User: Which surface of the target, a VRR-NUC domain-containing protein, does this minibinder cover?

Target sequence: MQNLSEHKHAILFANWLRENNYTFHHSPNETFTKFHNVRRKNTLEGVSKGFPDYCIILKRGSLLFIELKKERGKKGGLNGSKISPEQDNWISQLGNLDNVGAYFAHGFEEAKRIVMECENL

Starting binder: NEDEEEVHRRLDRIQRILYLIFGEDEPLEPSDPEYQRLFQELVQEIKENAPFFKEFARKAEEEEKANQ

In silico complex, binder last:
Amino acid sequence: MQNLSEHKHAILFANWLRENNYTFHHSPNETFTKFHNVRRKNTLEGVSKGFPDYCIILKRGSLLFIELKKERGKKGGLNGSKISPEQDNWISQLGNLDNVGAYFAHGFEEAKRIVMECENL
Amino acid sequence: NEDEEEVHRRLDRIQRILYLIFGEDEPLEPSDPEYQRLFQELVQEIKENAPFFKEFARKAEEEEKANQ
């Protein structure tokens, strides 16, 4: 069951990236419906997985991957969000590459903060 | 412009490989030979594209400065 607020946060973040002249790629499920290899075809039939939602080119020239999650609860918890071992793995391995950052972002404001902080590295 | 379109094509290739490894109904396990092959391909794509992304960002920043 997909949370409506997560979709709204994704829209807000994409709009903010465009307003600030970032070049980025966002891969919603619908963009993969026309791919024809066996693995892609099975995935594209309506299943959302822990996949990096955004791939962003920072102005300092680094590549930034962001997986957008639900906004945190009022006490700072995950608010029902799950981080799978597979997501931890790709975040860790991507972050070890030169000039690459990879993070979970819980909501639009956190995603925005991460982009700004990564520009200052 | 033409550089921006090329950036999107390169980013799309990288994200497709990520999707094949991690974005499917059943993500590949690290013990799967296909996982290792695709991850090596991902690393190679990022390395091959890094100079292009750096130059793109440099040109974009120079254009912003010139417009100030």
């Amino acid at each position: 069951m997909q949370n409506l607020s997560e979709h709204k946060h994704a829209i807000l973040f994409a709009n903010w990236l465009r307003e600030n002249n970032y070049t980025f790629h966002h891969s919603p499920n619908e963009t993969f419906t026309k791919f024809h290899n066996v693995r892609r075809k099975n995935t594209l039939e309506g299943v959302s997985k822990g996949f990096p939602d955004y791939c962003i080119i920072l102005k300092r020239g680094s590549l930034l991957f962001i997986e957008l999650k639900k906004e945190r609860g009022k006490k700072g918890g995950l608010n029902g969000s799950k981080i799978s071992p597979e997501q931890d793995n790709w975040i860790s391995q991507l972050g070890n590459l030169d000039n690459v950052g990879a993070y979970f972002a819980h909501g639009f404001e956190e995603a925005k903060r991460i982009v700004m902080e990564c520009e200052n590295l | 412009n033409e550089d921006e379109e090329e950036v999107h094509r390169r980013l799309d290739r990288i994200q497709r490989i990520l999707y094949l490894i991690f974005g499917e109904d059943e993500p590949l396990e690290p013990s799967d030979p296909e996982y290792q092959r695709l991850f090596q391909e991902l690393v190679q794509e990022i390395k091959e594209n890094a100079p292009f992304f750096k130059e793109f960002a440099r040109k974009a920043e120079e254009e912003e400065k010139a417009n100030q």

Expert: Its two helices and connecting loop cover the target's strand residues Thr23, His25, Ile57, Leu63 and Phe65, the loop around Phe51, and the helix from Glu86 to Leu94. All structures and outcomes here are computed by a predictive model, without experimental confirmation. Each mutant is compared with the reference, the best design so far.

User: In the binder, Arg16 touches the target's Phe35, Phe39 its Gln93, and Phe53 its Ile57 and Leu63. Does R16Q+F39P+F53M retain, exceed or fall short of the starting design's predicted binding?

Expert: It falls short in the prediction, and has no reliable placement. Proline may disrupt the second helix, but no single mutation can be blamed.

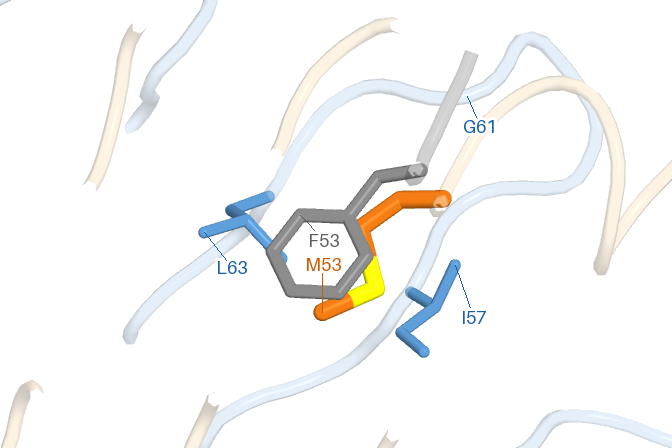
F53M near the target's Ile57 and Leu63, with the old side chain gray, the new one orange and target residues blue. Here and below, any dashes link polar atoms that lie close in one sampled model; the discussion ignores those that don't recur across predictions.

User: How does I14Q+E24T+K54E rank? Ile14 rests on the target's Phe65, Glu24 makes a backbone hydrogen bond with its Lys49, and Lys54 grazes its Gly61.

Expert: Below the reference in predicted binding, again with an uncertain pose. Polar glutamine may suit Phe65 poorly, though the three effects cannot be separated.

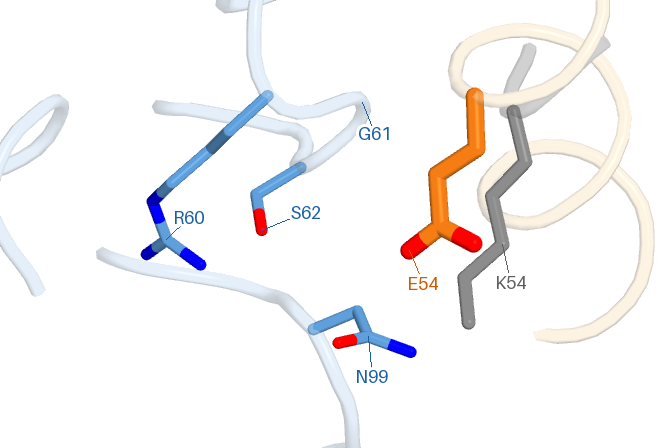
K54E, overlaid on the earlier pose, near the target's Arg60, Gly61 and Ser62.

User: Val7, in the first helix, sits against the target's Ile57. Does V7A damage the interface?

Expert: No, predicted binding benefits greatly, and this becomes the reference. Ala7 only brushes the target's Thr23 and Ile57, while the binder's His8 gains contact with Thr23 and its Phe56 with Ile57. The smaller side chain probably lets its neighbours settle onto the strands.

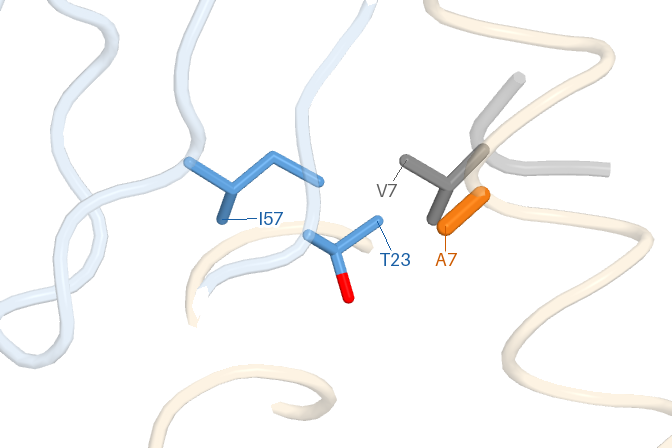
V7A beside the target's Thr23 and Ile57.

User: Leu18, also in the first helix, lies against the target's Pro52, Phe65 and Leu94. Characterise the outcome of L18N.

Expert: Predicted binding improves, so L18N joins V7A in the reference. The binder shifts: Asn18 touches Pro52 and hydrogen-bonds to the target's Trp90, and the binder's Gln15 bonds to the Pro52 backbone. A compact polar group seems to earn its place in these hydrophobic surroundings by finding a partner.

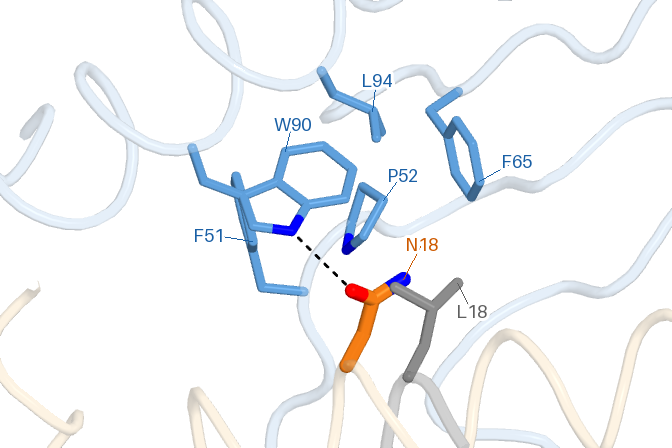
L18N among the target's Pro52, Phe65, Trp90 and Leu94.

User: Ile46, in the second helix, contacts the target's Leu63 and Phe65. True or false: I46L boosts predicted affinity.

Expert: False; predicted affinity stays about level, and Ile46 remains. Leucine keeps Phe65 and trades Leu63 for the target's Val100, suggesting that this hydrophobic patch accepts either shape.

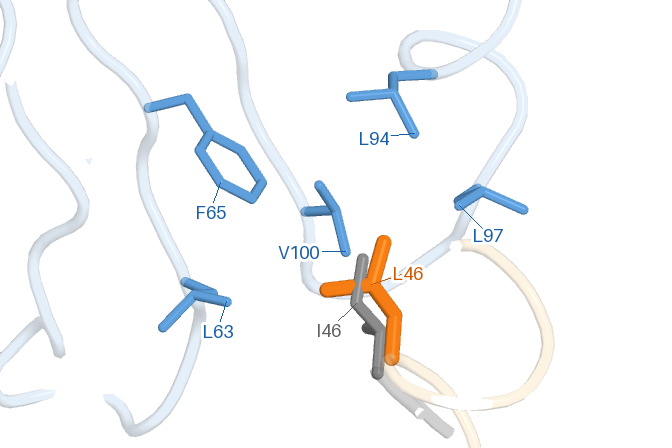
I46L near the target's Leu63, Phe65 and Val100.

User: Asn18 touches the target's Pro52 and bonds to its Trp90. Tag N18F as better, worse or tie.

Expert: Worse, by a wide predicted margin. The ring reaches the target's Gly50, Phe51, Trp90 and Leu94, but the binder moves, losing both the Trp90 hydrogen bond and Gln15's bond to Pro52. With leucine also trailing asparagine, hydrophobic bulk seems a poor substitute for that polar fit.

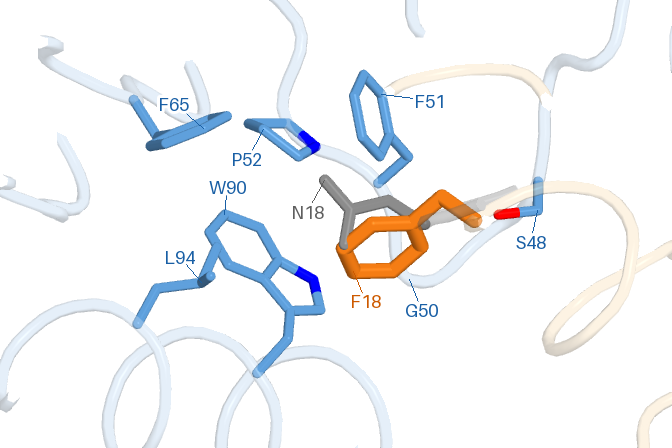
N18F among the target's Gly50, Phe51, Trp90 and Leu94.

User: Ala7 lightly touches the target's Thr23 and Ile57. Does A7Q match, exceed or fall short of the reference?

Expert: Its predicted binding falls far short, with no dependable pose. Alanine beats both valine and glutamine, which suggests there is little room here.

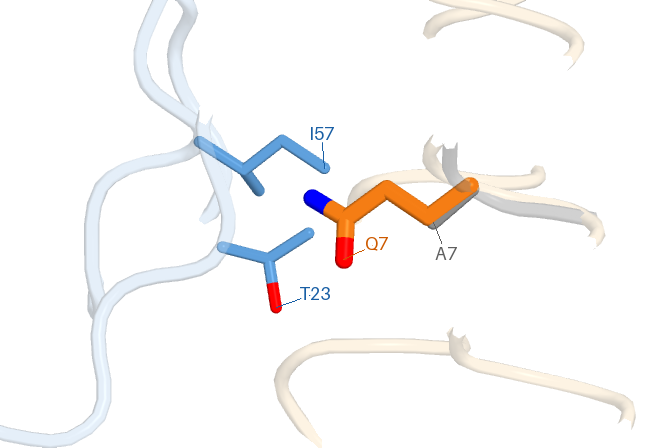
A7Q, overlaid on the earlier pose, by the target's Thr23 and Ile57.

User: Phe56, in the second helix, covers the same target pair, Thr23 and Ile57. Where does F56M rank?

Expert: Far below the reference in predicted binding, and the model cannot place it with confidence. Methionine is hydrophobic, but its flexible chain probably cannot replace a broad, rigid ring.

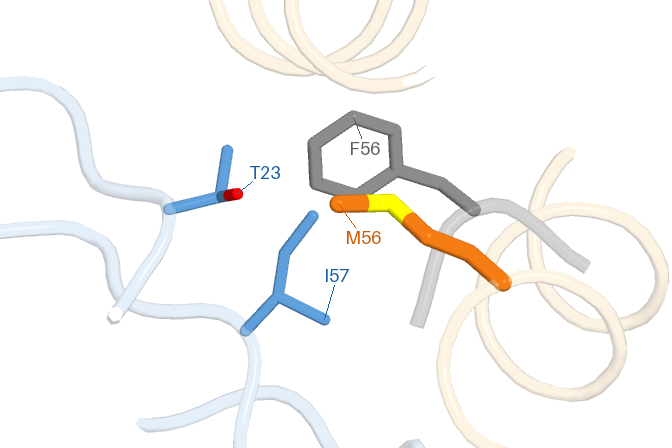
F56M beside the target's Thr23 and Ile57.

User: Pro30, in the binder's loop, touches the target's Asn89. Does P30T harm the interface?

Expert: No, binding is predicted to hold about steady, and the reference stands. Threonine keeps Asn89 and adds the target's Glu86, so proline's rigidity appears dispensable.

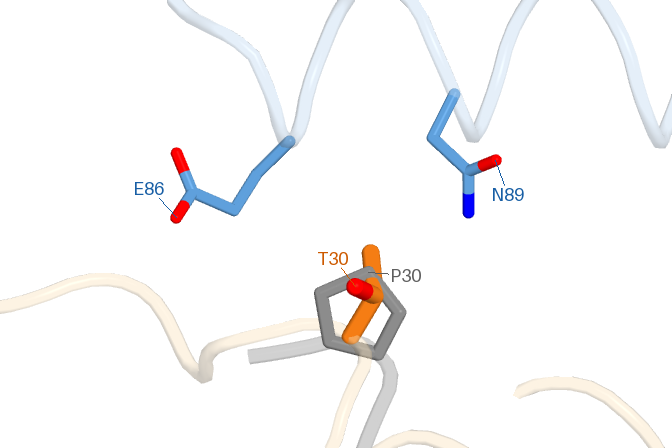
P30T near the target's Glu86 and Asn89.

User: Phe22 contacts the target's Phe51, Glu86, Gln87 and Trp90, while the loop's Glu24 and Glu29 lie near like charges, the target's Glu45 and Glu86 respectively. What is the outcome of F22Y+E24I+E29K?

Expert: Impaired binding is predicted. Lys29 forms a salt bridge with Glu86 and Ile24 meets the target's Lys41, but Tyr22 keeps only Phe51 and Trp90, and the shifted binder's Asn18 leaves Pro52. The lost packing may outweigh the new charge pair, though no mutation is isolated.

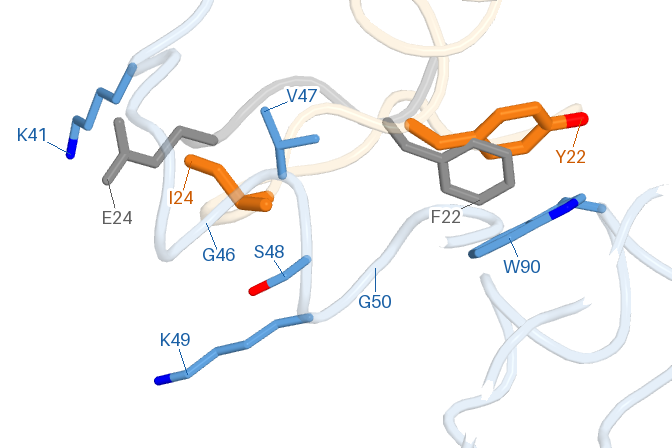
F22Y+E24I near the target's Lys41, Lys49 and Trp90.

User: Arg16, in the first helix, now has no consistent target contact. True or false: R16I raises predicted affinity.

Expert: False; predicted affinity drops. Isoleucine finds no lasting partner either, so the contacts do not explain the loss.

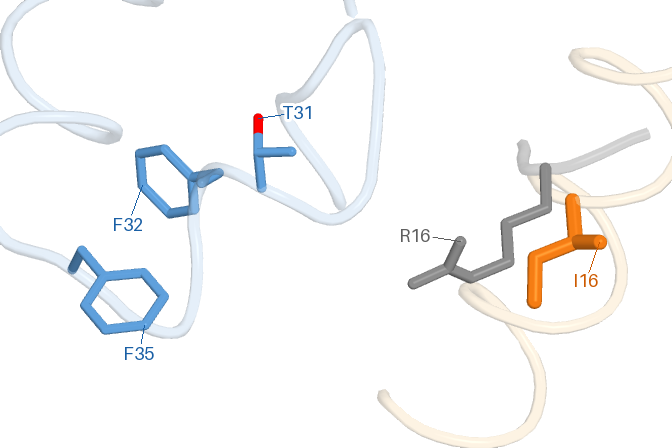
R16I with the target's Thr31, Phe32 and Phe35.

User: Phe56 rests on the target's Thr23 and Ile57. Is F56A better, worse or a tie?

Expert: Much worse in the prediction, without a trustworthy pose. Alanine removes the ring altogether and, taken with methionine, points to aromatic packing as an anchor here.

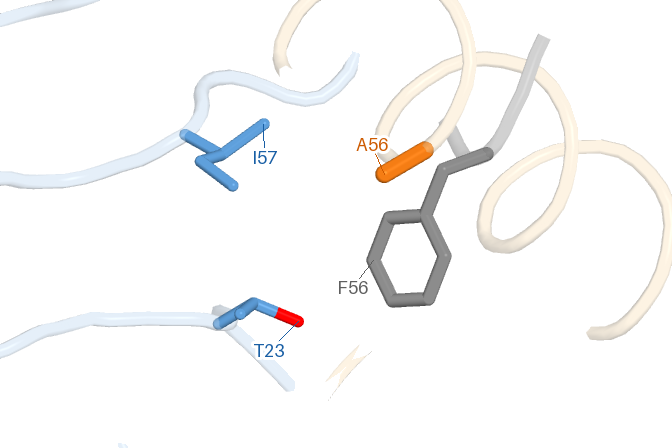
F56A by the target's Thr23 and Ile57.

User: His8, in the first helix, leans on the target's Thr23. Does H8R keep, surpass or fall short of the reference's predicted binding?

Expert: It is predicted to fall far short. Arginine keeps Thr23 and adds a hydrogen bond to the target's Phe24 backbone, but the binder shifts, and its Gln15 and Asn18 lose their hold on the target's Pro52. The long side chain may gain one bond at the expense of the overall fit.

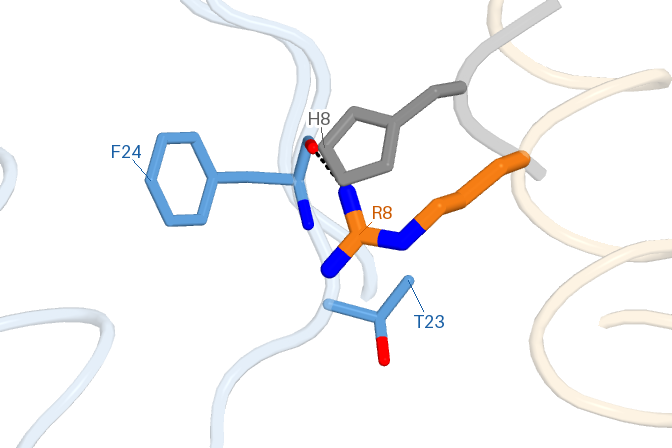
H8R beside the target's Thr23 and Phe24.

User: Glu29 sits near a like charge, the target's Glu86. How does E29D rank?

Expert: About level with the reference in predicted binding, so Glu29 stays. Aspartate is shorter but leaves a negative charge near Glu86, which probably explains why little changes.

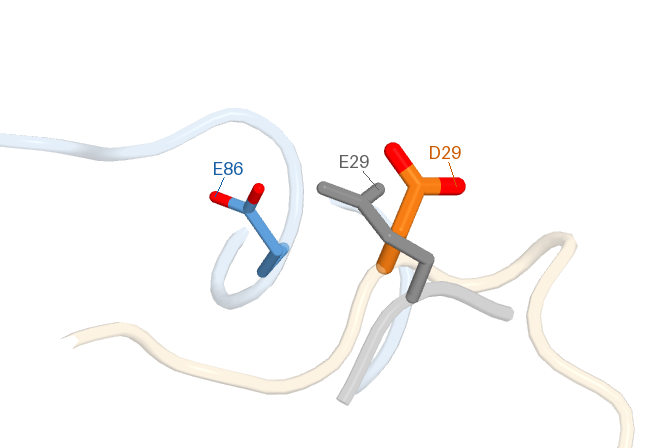
E29D near the target's Glu86.

User: Ile21 grazes the target's Trp90, Leu42 rests on it, and Glu64 hydrogen-bonds to the target's Asn21. Does I21L+L42E+E64S damage the interface?

Expert: Yes, predicted binding suffers badly. Leu21 still grazes Trp90, Glu42 lies against it, and Ser64 has no steady partner. Burying a charge against tryptophan is a plausible cost, as is the lost bond, but their shares are unknown.

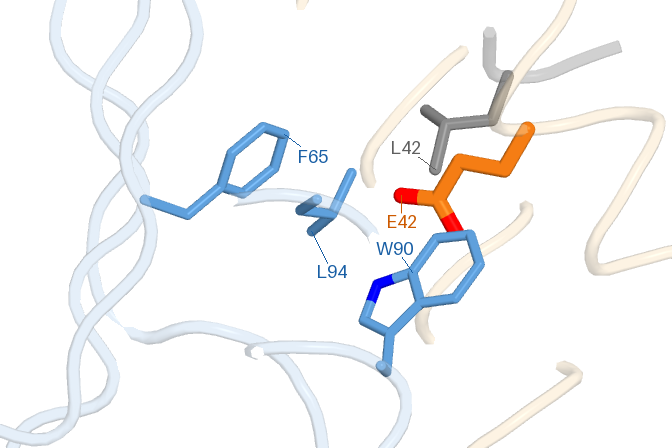
L42E among the target's Phe65, Trp90 and Leu94.

User: Gln15 touches the target's His25 and Cys55 and hydrogen-bonds to its Ser27 and Pro52 backbone. Characterise Q15Y.

Expert: Predicted binding is severely impaired. Tyrosine lies against the target's His25 and Asp53 without either bond, and the displaced binder's Asn18 loses Pro52 and Trp90. The ring seems too bulky for a site where a slim amide fits.

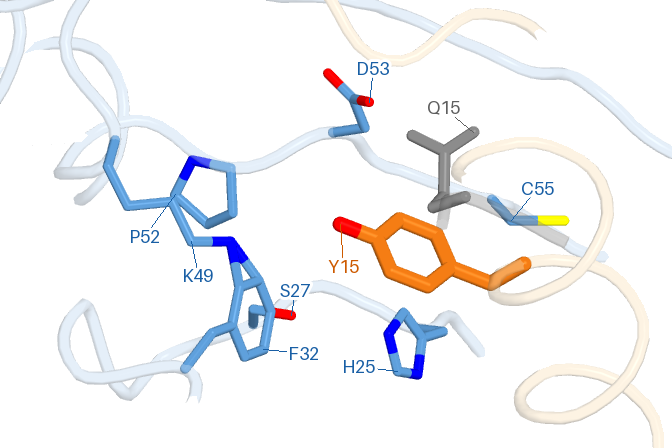
Q15Y near the target's His25, Ser27, Pro52 and Asp53.

User: Leu20 has no regular target contact, Pro30 touches the target's Asn89, and Phe39 lies on its Trp90, Gln93 and Leu94. True or false: L20T+P30S+F39L increases predicted affinity.

Expert: True, predicted affinity rises, and all three enter the reference. Thr20 has no steady partner, Ser30 makes a backbone hydrogen bond with the target's Glu86, and Leu39 keeps Trp90 and Gln93. The binder shifts, bringing its Tyr19 onto the target's His25 and Gly50. That reseating may explain the gain, but the credit belongs to the set.

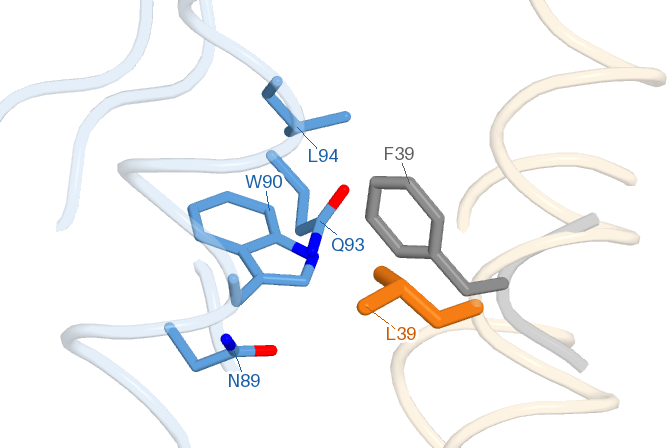
F39L beside the target's Trp90, Gln93 and Leu94.

User: Glu26, in the binder's loop, makes no persistent target contact. Is E26Q better, worse or a tie?

Expert: Roughly a tie in the prediction, so Glu26 stays. Glutamine also lacks a partner, suggesting that this charge matters little.

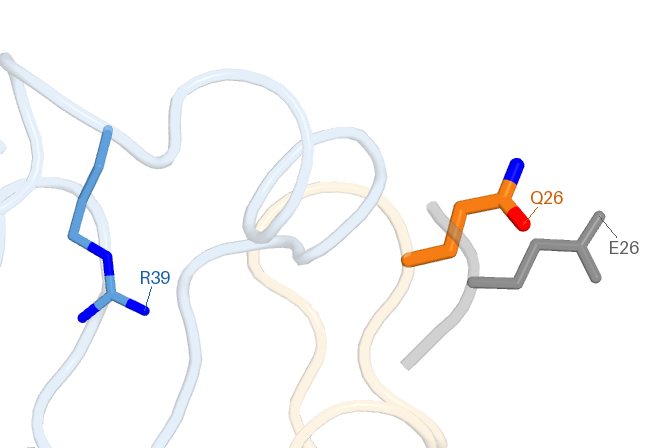
E26Q with the target's Arg39.

User: Which design is best overall?

Expert: V7A+L18N+L20T+P30S+F39L, which has a confidently modelled interface and far better predicted binding than the start.

Its sequence is: NEDEEEAHRRLDRIQRINYTIFGEDEPLESSDPEYQRLLQELVQEIKENAPFFKEFARKAEEEEKANQ

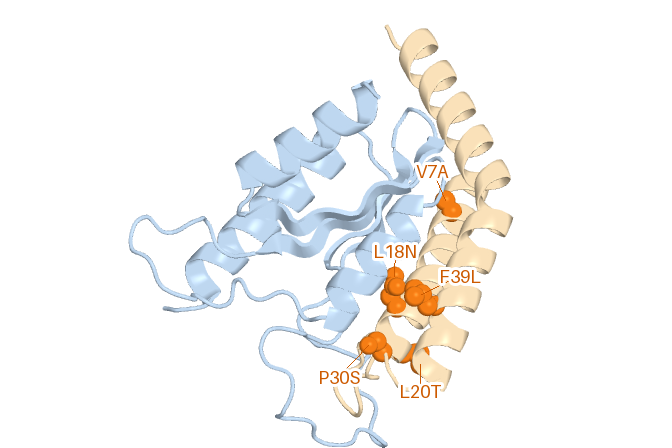
The whole final complex, with the target pale blue, the binder pale orange and side chains that differ from the start as orange spheres.

User: What does this target want from a binder?

Expert: Over the target's Thr23 and Ile57, the predictions favor a tiny side chain at binder position 7, histidine over arginine at 8, and an aromatic ring at 56. Near the target's Pro52 and Trp90, they favor amides that form hydrogen bonds, the binder's Gln15 and Asn18.

Hydrophobic packing surrounds these: the binder's Leu11, Ile14, Ile46 and Phe53 cover the strands, while its Phe22, Leu39 and Leu42 meet the target's Trp90. That evidence is weaker, coming mostly from contacts and combined mutations. Position 46 also accepts leucine, and loop positions 26, 29 and 30 tolerate modest changes.

The predictions argue against enlarging position 7, placing rings at 15 or 18, removing the ring at 56, putting isoleucine at 16 and, less certainly, putting a charge at 42. They favor a new contact only when the rest of the binder stays well seated.